Engineer: What is the target, and which part of it does the binder face?

Analyst: It is a RidA family protein from an unclassified Pseudomonas, and the sequence may be a single domain of it. RidA proteins are best known for clearing reactive enamine and imine intermediates.
Target sequence: MILPAGSTRARANDLEGDTASQTRETLRNIESLLAQAGTDKARILSATIYLRDIATDFAAMNGVCDEWLPLGSAPARATVQATLCDPRMRVEISVIAAANA

The site combines a helix, a loop and a strand. The helix offers greasy Ile54 and Phe58, polar Asn62, and acidic Asp66 and Glu67. The loop runs from Leu69 to Ala76, and the strand from Arg77 to Gln81. A binder therefore meets oily, negative and positive patches close together.

Engineer: The binder is a nanobody, numbered sequentially along its chain rather than by an antibody scheme.
Starting sequence: QVQLVESGGGLVQAGGSLRLSCAVSGRNLIIDSAGWFRQAPGKEREFVATIRWSSGKTLYADSVKGRFTISRDTAKNMVFLQMNSLKIEDTALYYCAVRGATYDPEVLAYNHSRYWGQGTQVTVSS

A model of the two together, with the target as the first chain:
Amino acid sequence: MILPAGSTRARANDLEGDTASQTRETLRNIESLLAQAGTDKARILSATIYLRDIATDFAAMNGVCDEWLPLGSAPARATVQATLCDPRMRVEISVIAAANA
Amino acid sequence: QVQLVESGGGLVQAGGSLRLSCAVSGRNLIIDSAGWFRQAPGKEREFVATIRWSSGKTLYADSVKGRFTISRDTAKNMVFLQMNSLKIEDTALYYCAVRGATYDPEVLAYNHSRYWGQGTQVTVSS
């Protein structure tokens, strides 16, 4: 049986913060969007993370994400470098999550 | 290449104890969490315990709480499962698992995946 899935994508509203701060706000925005869709972060199936500077910022982003994800149900994840739409934007996150039954 | 090697399984009487070990190696591996799973014949693989690598925070299946203890040695990249008060229903193939990121410099990406060992057999007799 294939469960319904949807995608959501977010970034920080406050672009003056460092990578950790922008990651926290991005994840809060994702959490809100998942709740609006009737699901939650434990139902995330996959995530794609876009970093402006992967070499500089992977560790800070990863630390925030690891603490945010449920210990027993972390999704598959890929992190790549990308030119984001604003020079101050350090991170953008896209997730695919299963709908709750 | 990421490699997990379990050891410490064997035959033990009910009420006894065993300590499982798992050695984790891998070039460019950043471990996020580690855990143990088990699979009895004819059953689905089930979660046993997990530990967050950075903080040491743990989570256990209800069926093993109070009897099993997961731990890790971050300096040696090792994961352990201390199994006490063993029951016949604990008989299974026990798998070490880690979730972590590997960096691929040819495509300039980190990928998070779950990596599995080959398993070590635990058999509990009456």
């Amino acid at each position: 049986m294939i469960l319904p899935a949807g995608s959501t994508r977010a970034r920080a509203n406050d672009l003056e913060g460092d990578t950790a701060s922008q990651t926290r706000e991005t994840l809060r925005n994702i959490e809100s969007l998942l709740a609006q869709a009737g699901t939650d972060k434990a139902r995330i199936l996959s995530a794609t993370i876009y970093l402006r500077d992967i070499a500089t910022d992977f560790a800070a982003m990863n630390g925030v994400c690891d603490e945010w994800l449920p210990l027993g149900s972390a999704p598959a994840r890929a992190t790549v470098q990308a030119t984001l739409c604003d020079p101050r934007m350090r991170v953008e996150i896209s997730v695919i999550a299963a709908a709750n039954a | 290449q990421v490699q997990l090697v379990e050891s410490g399984g064997g035959l033990v009487q009910a009420g006894g104890s065993l300590r499982l070990s798992c050695a984790v190696s891998g070039r460019n591996l950043i471990i996020d969490s580690a855990g143990w799973f088990r699979q009895a014949p004819g059953k689905e693989r089930e979660f046993v315990a997990t530990i967050r690598w950075s903080s040491g925070k743990t989570l256990y299946a209800d069926s093993v709480k109070g009897r099993f203890t997961i731990s890790r040695d971050t300096a040696k990249n090792m994961v352990f499962l201390q199994m006490n008060s063993l029951k016949i229903e604990d008989t299974a193939l026990y798998y070490c698992a880690v979730r972590g990121a590997t960096y691929d410099p040819e495509v300039l990406a980190y990928n998070h995946s779950r990596y599995w060992g080959q398993g070590t057999q635990v058999t509990v007799s009456s």

How are the variants judged?

Analyst: By computation alone: a model predicts each complex, and its interface score stands in for binding, so neither structures nor outcomes are measured. Each variant is compared with the baseline, the best design so far.

Engineer: Start with Arg52→Lys/His112→Trp, one substitution in CDR2 and one in CDR3.

Analyst: Predicted binding is greatly reduced, and the baseline stays. There, binder Arg52 forms salt bridges with target Asp66 and Glu67, and its side chain hydrogen-bonds to the backbone of Leu69. His112 hydrogen-bonds to Asn62 and Arg77. The variant's pose is too uncertain to read new contacts. Trp's bulk may be hard to fit, but the pair hides which change does the harm.

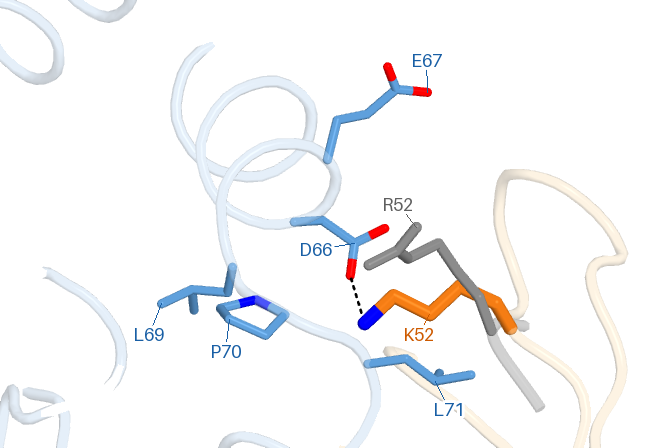
Close-up of Arg52→Lys, old side chain gray and new one orange, with target Asp66, Glu67, Leu69, Pro70 and Leu71 in blue. Throughout, dashed lines are the polar contacts of just the one model drawn; only those that persist from model to model count as bonds in the text.

Engineer: Now Arg52→Lys again, but with His112→Gln.

Analyst: This also ranks far worse than the baseline, which is kept. Gln112 reproduces the contacts of His112, including the hydrogen bonds to Asn62 and Arg77. Lys52 keeps only the salt bridge with Asp66, losing Glu67, Leu71 and the Leu69 backbone. Lys carries the same charge but has fewer hydrogen-bonding groups than Arg, which probably contributes. The contacts point towards position 52, though the pair doesn't prove it.

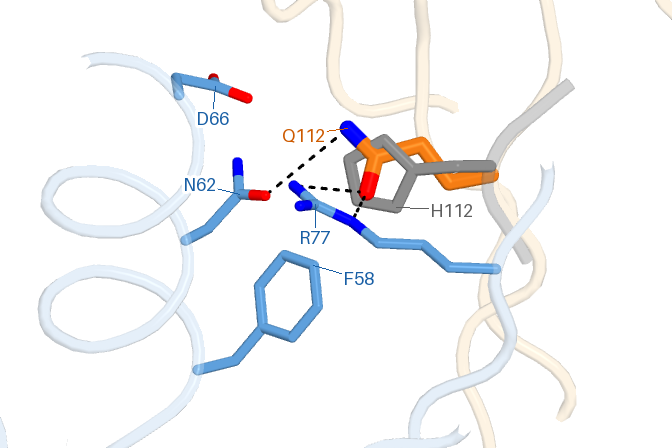
Close-up of His112→Gln with target Phe58, Asn62, Asp66 and Arg77.

Engineer: Next, a single substitution in CDR3: Tyr110→Lys.

Analyst: It is predicted to destabilize the complex strongly, so the baseline holds. Tyr110 lies against Ile54 and Phe58, while its backbone pairs with that of Thr79. Lys110 keeps all of these contacts on paper. The likely problem is a charged group placed beside two oily residues.

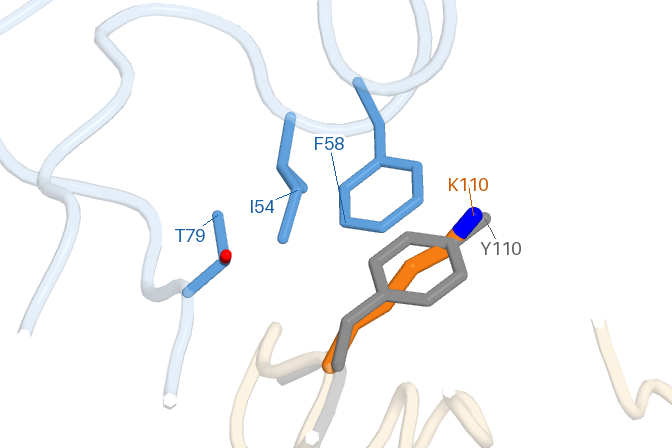
Close-up of Tyr110→Lys with target Ile54, Phe58 and Thr79.

Engineer: In CDR2, what about Leu59→Phe?

Analyst: The variant is a poorer predicted binder, and the baseline is unchanged. Leu59 rests against target Leu71, whereas Phe59 only grazes it. The larger aromatic ring seems to suit this spot less well than the compact Leu.

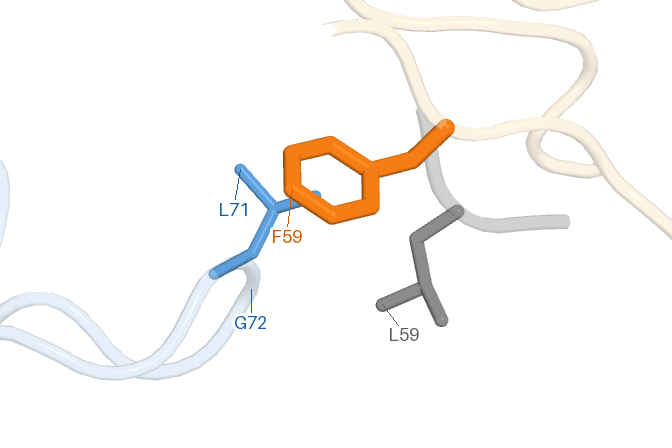
Close-up of Leu59→Phe with target Leu71 and Gly72.

Engineer: Then Arg52→Leu/Tyr110→Asp, across CDR2 and CDR3.

Analyst: Predicted affinity falls sharply, and neither substitution is kept. Leu52 cannot form the salt bridges Arg52 makes with Asp66 and Glu67, and Asp110 would put a charge near Ile54 and Phe58. Either loss could matter, but the predicted pose is unreliable and the effects cannot be separated.

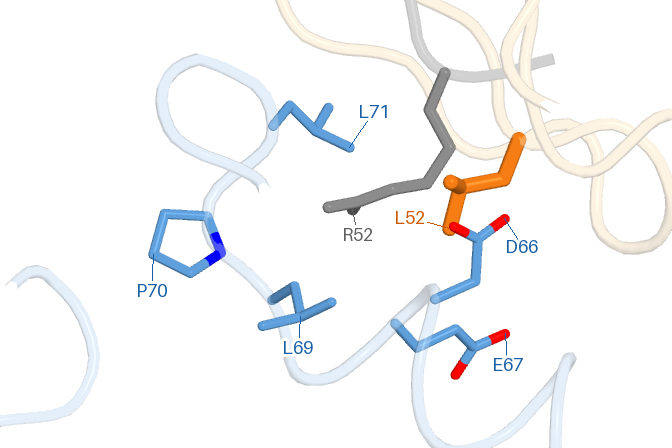
Close-up of Arg52→Leu with target Asp66, Glu67, Leu69, Pro70 and Leu71.

Engineer: Try Ile51→Asn in CDR2 together with Ala109→Arg in CDR3.

Analyst: Predicted binding is improved, and both substitutions join the baseline. Position 51 has only a marginal contact with Leu71 before and after. Ala109 skims Ile54, Thr79 and Val80, while Arg109 settles against Val80. The longer side chain's extra reach may help, although the pair leaves the credit undivided.

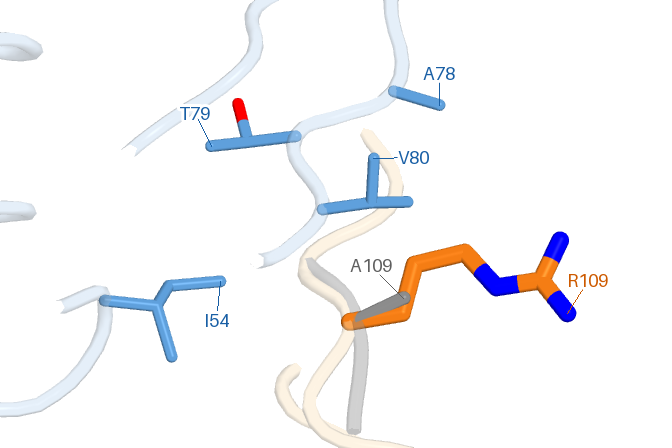
Close-up of Ala109→Arg with target Ile54, Ala78, Thr79 and Val80.

Engineer: With Asn51 and Arg109 in place, consider Ser113→Phe in CDR3.

Analyst: It ranks far worse, so Ser113 remains. Ser113 has no steady contact with the target, meaning no direct interaction is there to lose. The variant's pose is not dependable either. A bulky ring replacing a small side chain may disturb the loop, but the contacts cannot confirm that.

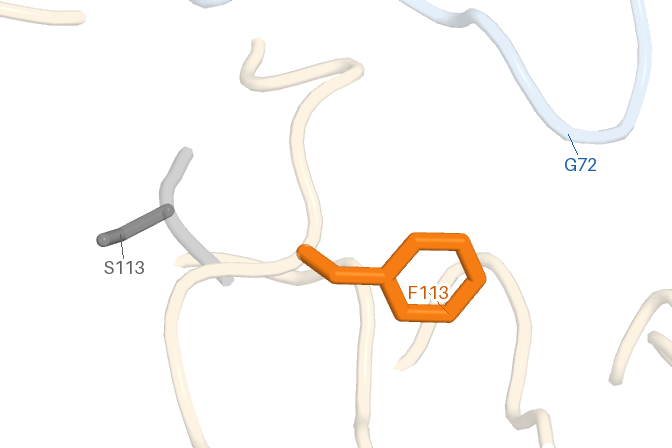
Close-up of Ser113→Phe laid onto the earlier design's pose, with target Gly72.

Engineer: And Leu108→Phe/Arg109→Gln, neighbors in CDR3?

Analyst: The pair is predicted to destabilize the complex, and the baseline keeps Leu108 and Arg109. Leu108 sits against Gln81; Phe108 loses that contact and just brushes Ile54. Gln109 still rests against Val80, as Arg109 does. The visible loss is at 108, but the shorter, uncharged Gln may also contribute.

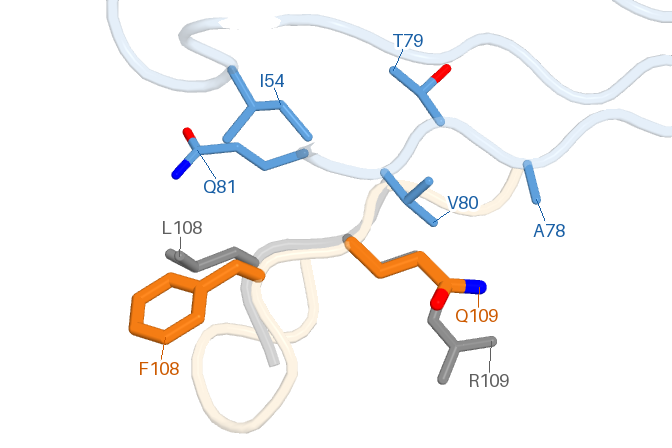
Close-up of Leu108→Phe/Arg109→Gln with target Ile54, Ala78, Thr79, Val80 and Gln81.

Engineer: Back to position 112 in CDR3, this time with His112→Asn alone.

Analyst: This is a better predicted binder, and Asn112 enters the baseline. His112 touches Phe58 and Arg77 and hydrogen-bonds to Asn62 and Arg77. Asn112 keeps the Asn62 hydrogen bond, the contact with Arg77 and the backbone pairing there, but gives up Phe58 and the other Arg77 hydrogen bond. Elsewhere, Arg114 gains a hydrogen bond to the backbone of Gly72, while Asp32 loses its salt bridge with Arg77 and Arg52 its hydrogen bond to the Leu69 backbone. This tally doesn't clearly explain the gain; a smaller polar side chain may simply fit better.

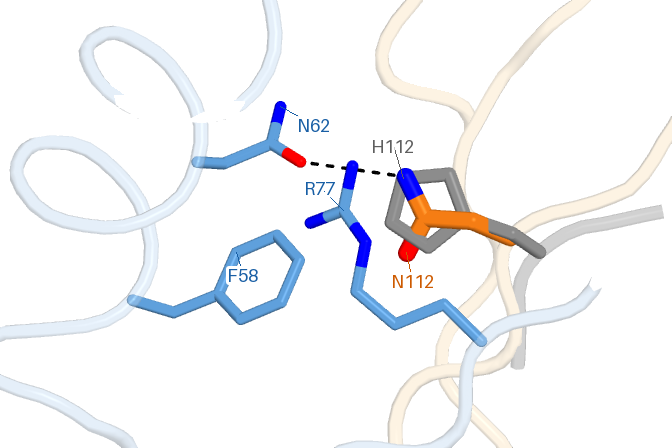
Close-up of His112→Asn with target Phe58, Asn62 and Arg77.

Engineer: From that baseline, Ile30→Phe in CDR1 with Tyr110→Pro in CDR3?

Analyst: Predicted binding is much reduced, and both substitutions are dropped. Ile30 lies against Phe58, and Tyr110 covers Ile54 and Phe58 while its backbone pairs with Thr79. Pro lacks the backbone N–H that other residues have, so it may disrupt that pairing. The pose is too doubtful to check, and Phe30 could share the blame.

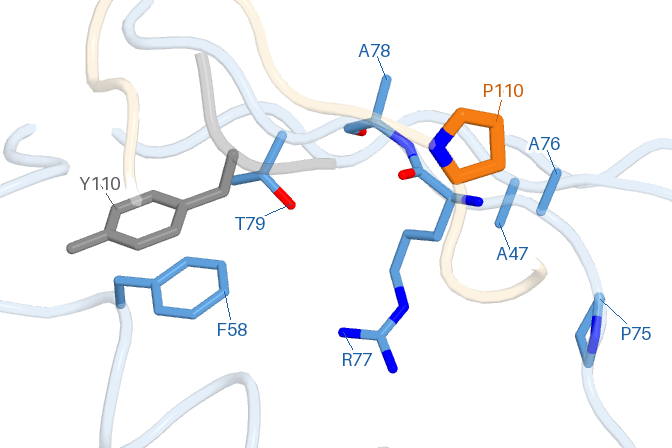
Close-up of Tyr110→Pro laid onto the earlier design's pose, with target Ala47, Phe58, Pro75, Ala76, Arg77, Ala78 and Thr79.

Engineer: A gentler pair: Ile30→Leu in CDR1 and Thr50→Ile in CDR2.

Analyst: Predicted affinity is essentially unchanged, so the baseline stays as it is. Leu30 still rests against Phe58. Ile50 keeps Thr50's contact with Leu71 and adds Gly72. Swapping one oily side chain for another at 30 plausibly costs little, and the extra contact at 50 brings no visible net benefit.

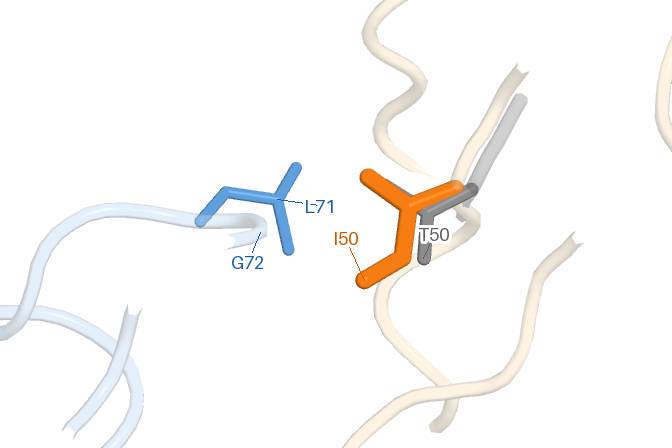
Close-up of Thr50→Ile with target Leu71 and Gly72.

Engineer: What does Asp32→Ser do in CDR1?

Analyst: It ranks level with the baseline and is not carried forward. Asp32 hydrogen-bonds to Asn62 but sits close to Asp66, another negative charge. Ser32 swaps the Asn62 bond for one to Asp66. Removing the repulsion may offset what is lost, including salt bridges from Arg52 and Arg99 to Asp66.

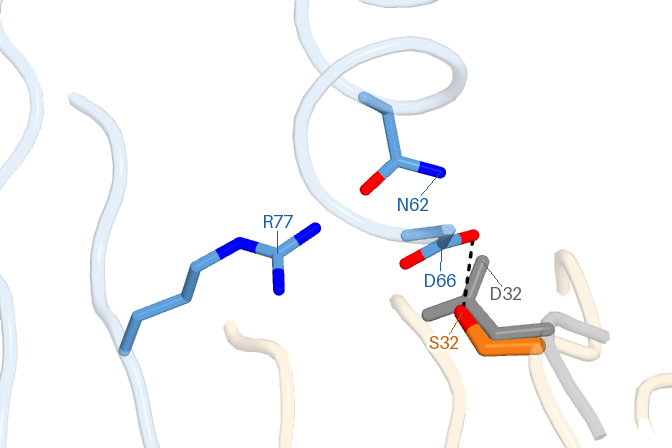
Close-up of Asp32→Ser with target Asn62, Asp66 and Arg77.

Engineer: At 112 again, how does Asn112→Val compare?

Analyst: It is a poorer predicted binder, so Asn112 stays. Val112 keeps the backbone pairing and side-chain contact with Arg77 but loses the hydrogen bond to Asn62. An oily side chain cannot replace that bond, which probably matters here. New contacts elsewhere, such as a salt bridge from Asp32 to Arg77, don't make up the difference.

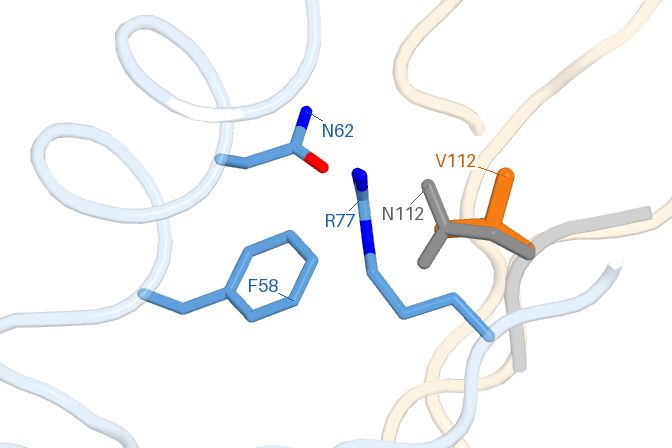
Close-up of Asn112→Val with target Phe58, Asn62 and Arg77.

Engineer: Suppose only the hydroxyl at 110 goes: Tyr110→Phe.

Analyst: Predicted binding is about the same, and the baseline keeps Tyr110. Phe110 holds the same contacts with Ile54 and Phe58 and the same backbone pairing with Thr79. The hydroxyl therefore appears dispensable, while the oily ring is well suited to this patch.

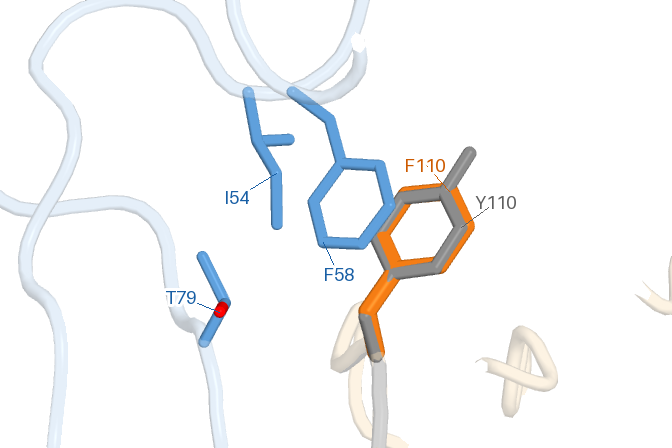
Close-up of Tyr110→Phe with target Ile54, Phe58 and Thr79.

Engineer: Now Arg99→Tyr/Leu108→Gly, both in CDR3.

Analyst: The variant ranks better, and both substitutions are carried forward. Arg99 forms a salt bridge with Asp66 but also sits near Arg77, which has the same charge. Tyr99 gives up the salt bridge, lies against Ala74 and Pro75, and hydrogen-bonds to Arg77 and the backbone of Pro75. Easing the repulsion may help. Position 108 has only slight contacts either way, yet its share of the gain remains unknown.

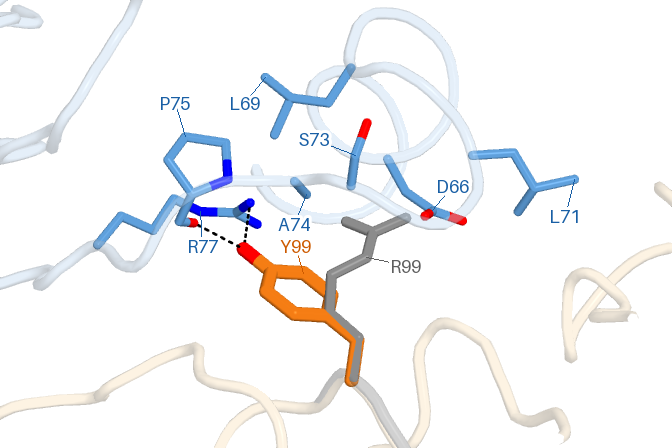
Close-up of Arg99→Tyr with target Asp66, Leu69, Leu71, Ser73, Ala74, Pro75 and Arg77.

Engineer: And with Tyr99 and Gly108 in the baseline, Tyr99→Ile/Tyr110→Ile?

Analyst: Predicted affinity barely shifts, and the baseline remains. Ile99 moves to Gly72 and Ser73, losing the Pro75 contact and the hydrogen bonds. Ile110 retains Ile54, Phe58 and the Thr79 backbone pairing, consistent with an oily side chain being enough there. Asp32 regains a salt bridge with Arg77, which may help balance the losses.

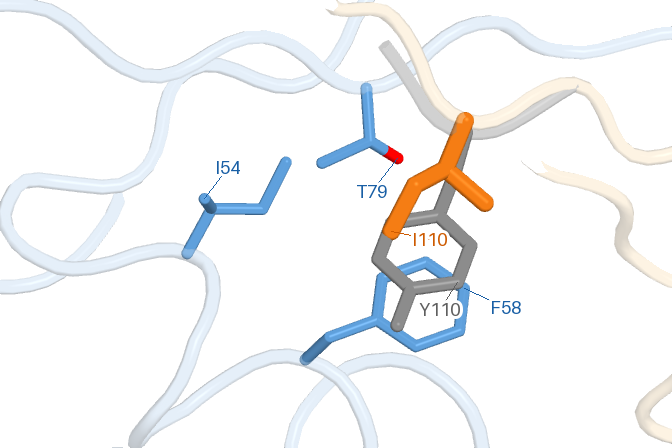
Close-up of Tyr110→Ile with target Ile54, Phe58 and Thr79.

Engineer: Which design comes out on top?

Analyst: The baseline carrying Ile51→Asn, Arg99→Tyr, Leu108→Gly, Ala109→Arg and His112→Asn. It ranks far better than the start, with a confident predicted interface, though whether it really binds is unknown.
Final sequence: QVQLVESGGGLVQAGGSLRLSCAVSGRNLIIDSAGWFRQAPGKEREFVATNRWSSGKTLYADSVKGRFTISRDTAKNMVFLQMNSLKIEDTALYYCAVYGATYDPEVGRYNNSRYWGQGTQVTVSS

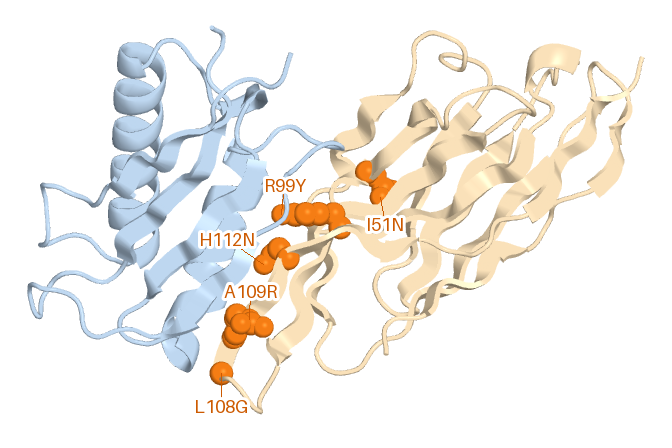
The whole final complex, target pale blue and binder pale orange, with the side chains that differ from the start as orange spheres.

Engineer: What does this target want from a binder?

Analyst: The predictions favor an oily, uncharged side chain at 110, against Ile54 and Phe58. Tyr and Phe do equally well, and Ile is tolerated in a pair. Lys alone is strongly disfavored, and the pairs containing Asp or Pro also fare badly. At 112, they favor a small polar residue that reaches Asn62: Asn ranks above both His and Val.

Arg52 is worth keeping for Asp66 and Glu67. Every variant that replaces it ranks far worse, though always alongside another substitution. Near Leu71, Leu59 is preferred to Phe, and at 30 a mid-sized oily residue suits Phe58.

Tyr99 beside Pro75 and Arg77, and Arg109 against Val80, both belong to favorable pairs, so their individual value is less certain. Position 32 is flexible, as Ser matches Asp. The main things to avoid are charge against the Ile54 and Phe58 patch and bulk at 113, where Phe is predicted to be very costly even though Ser113 makes no steady contact.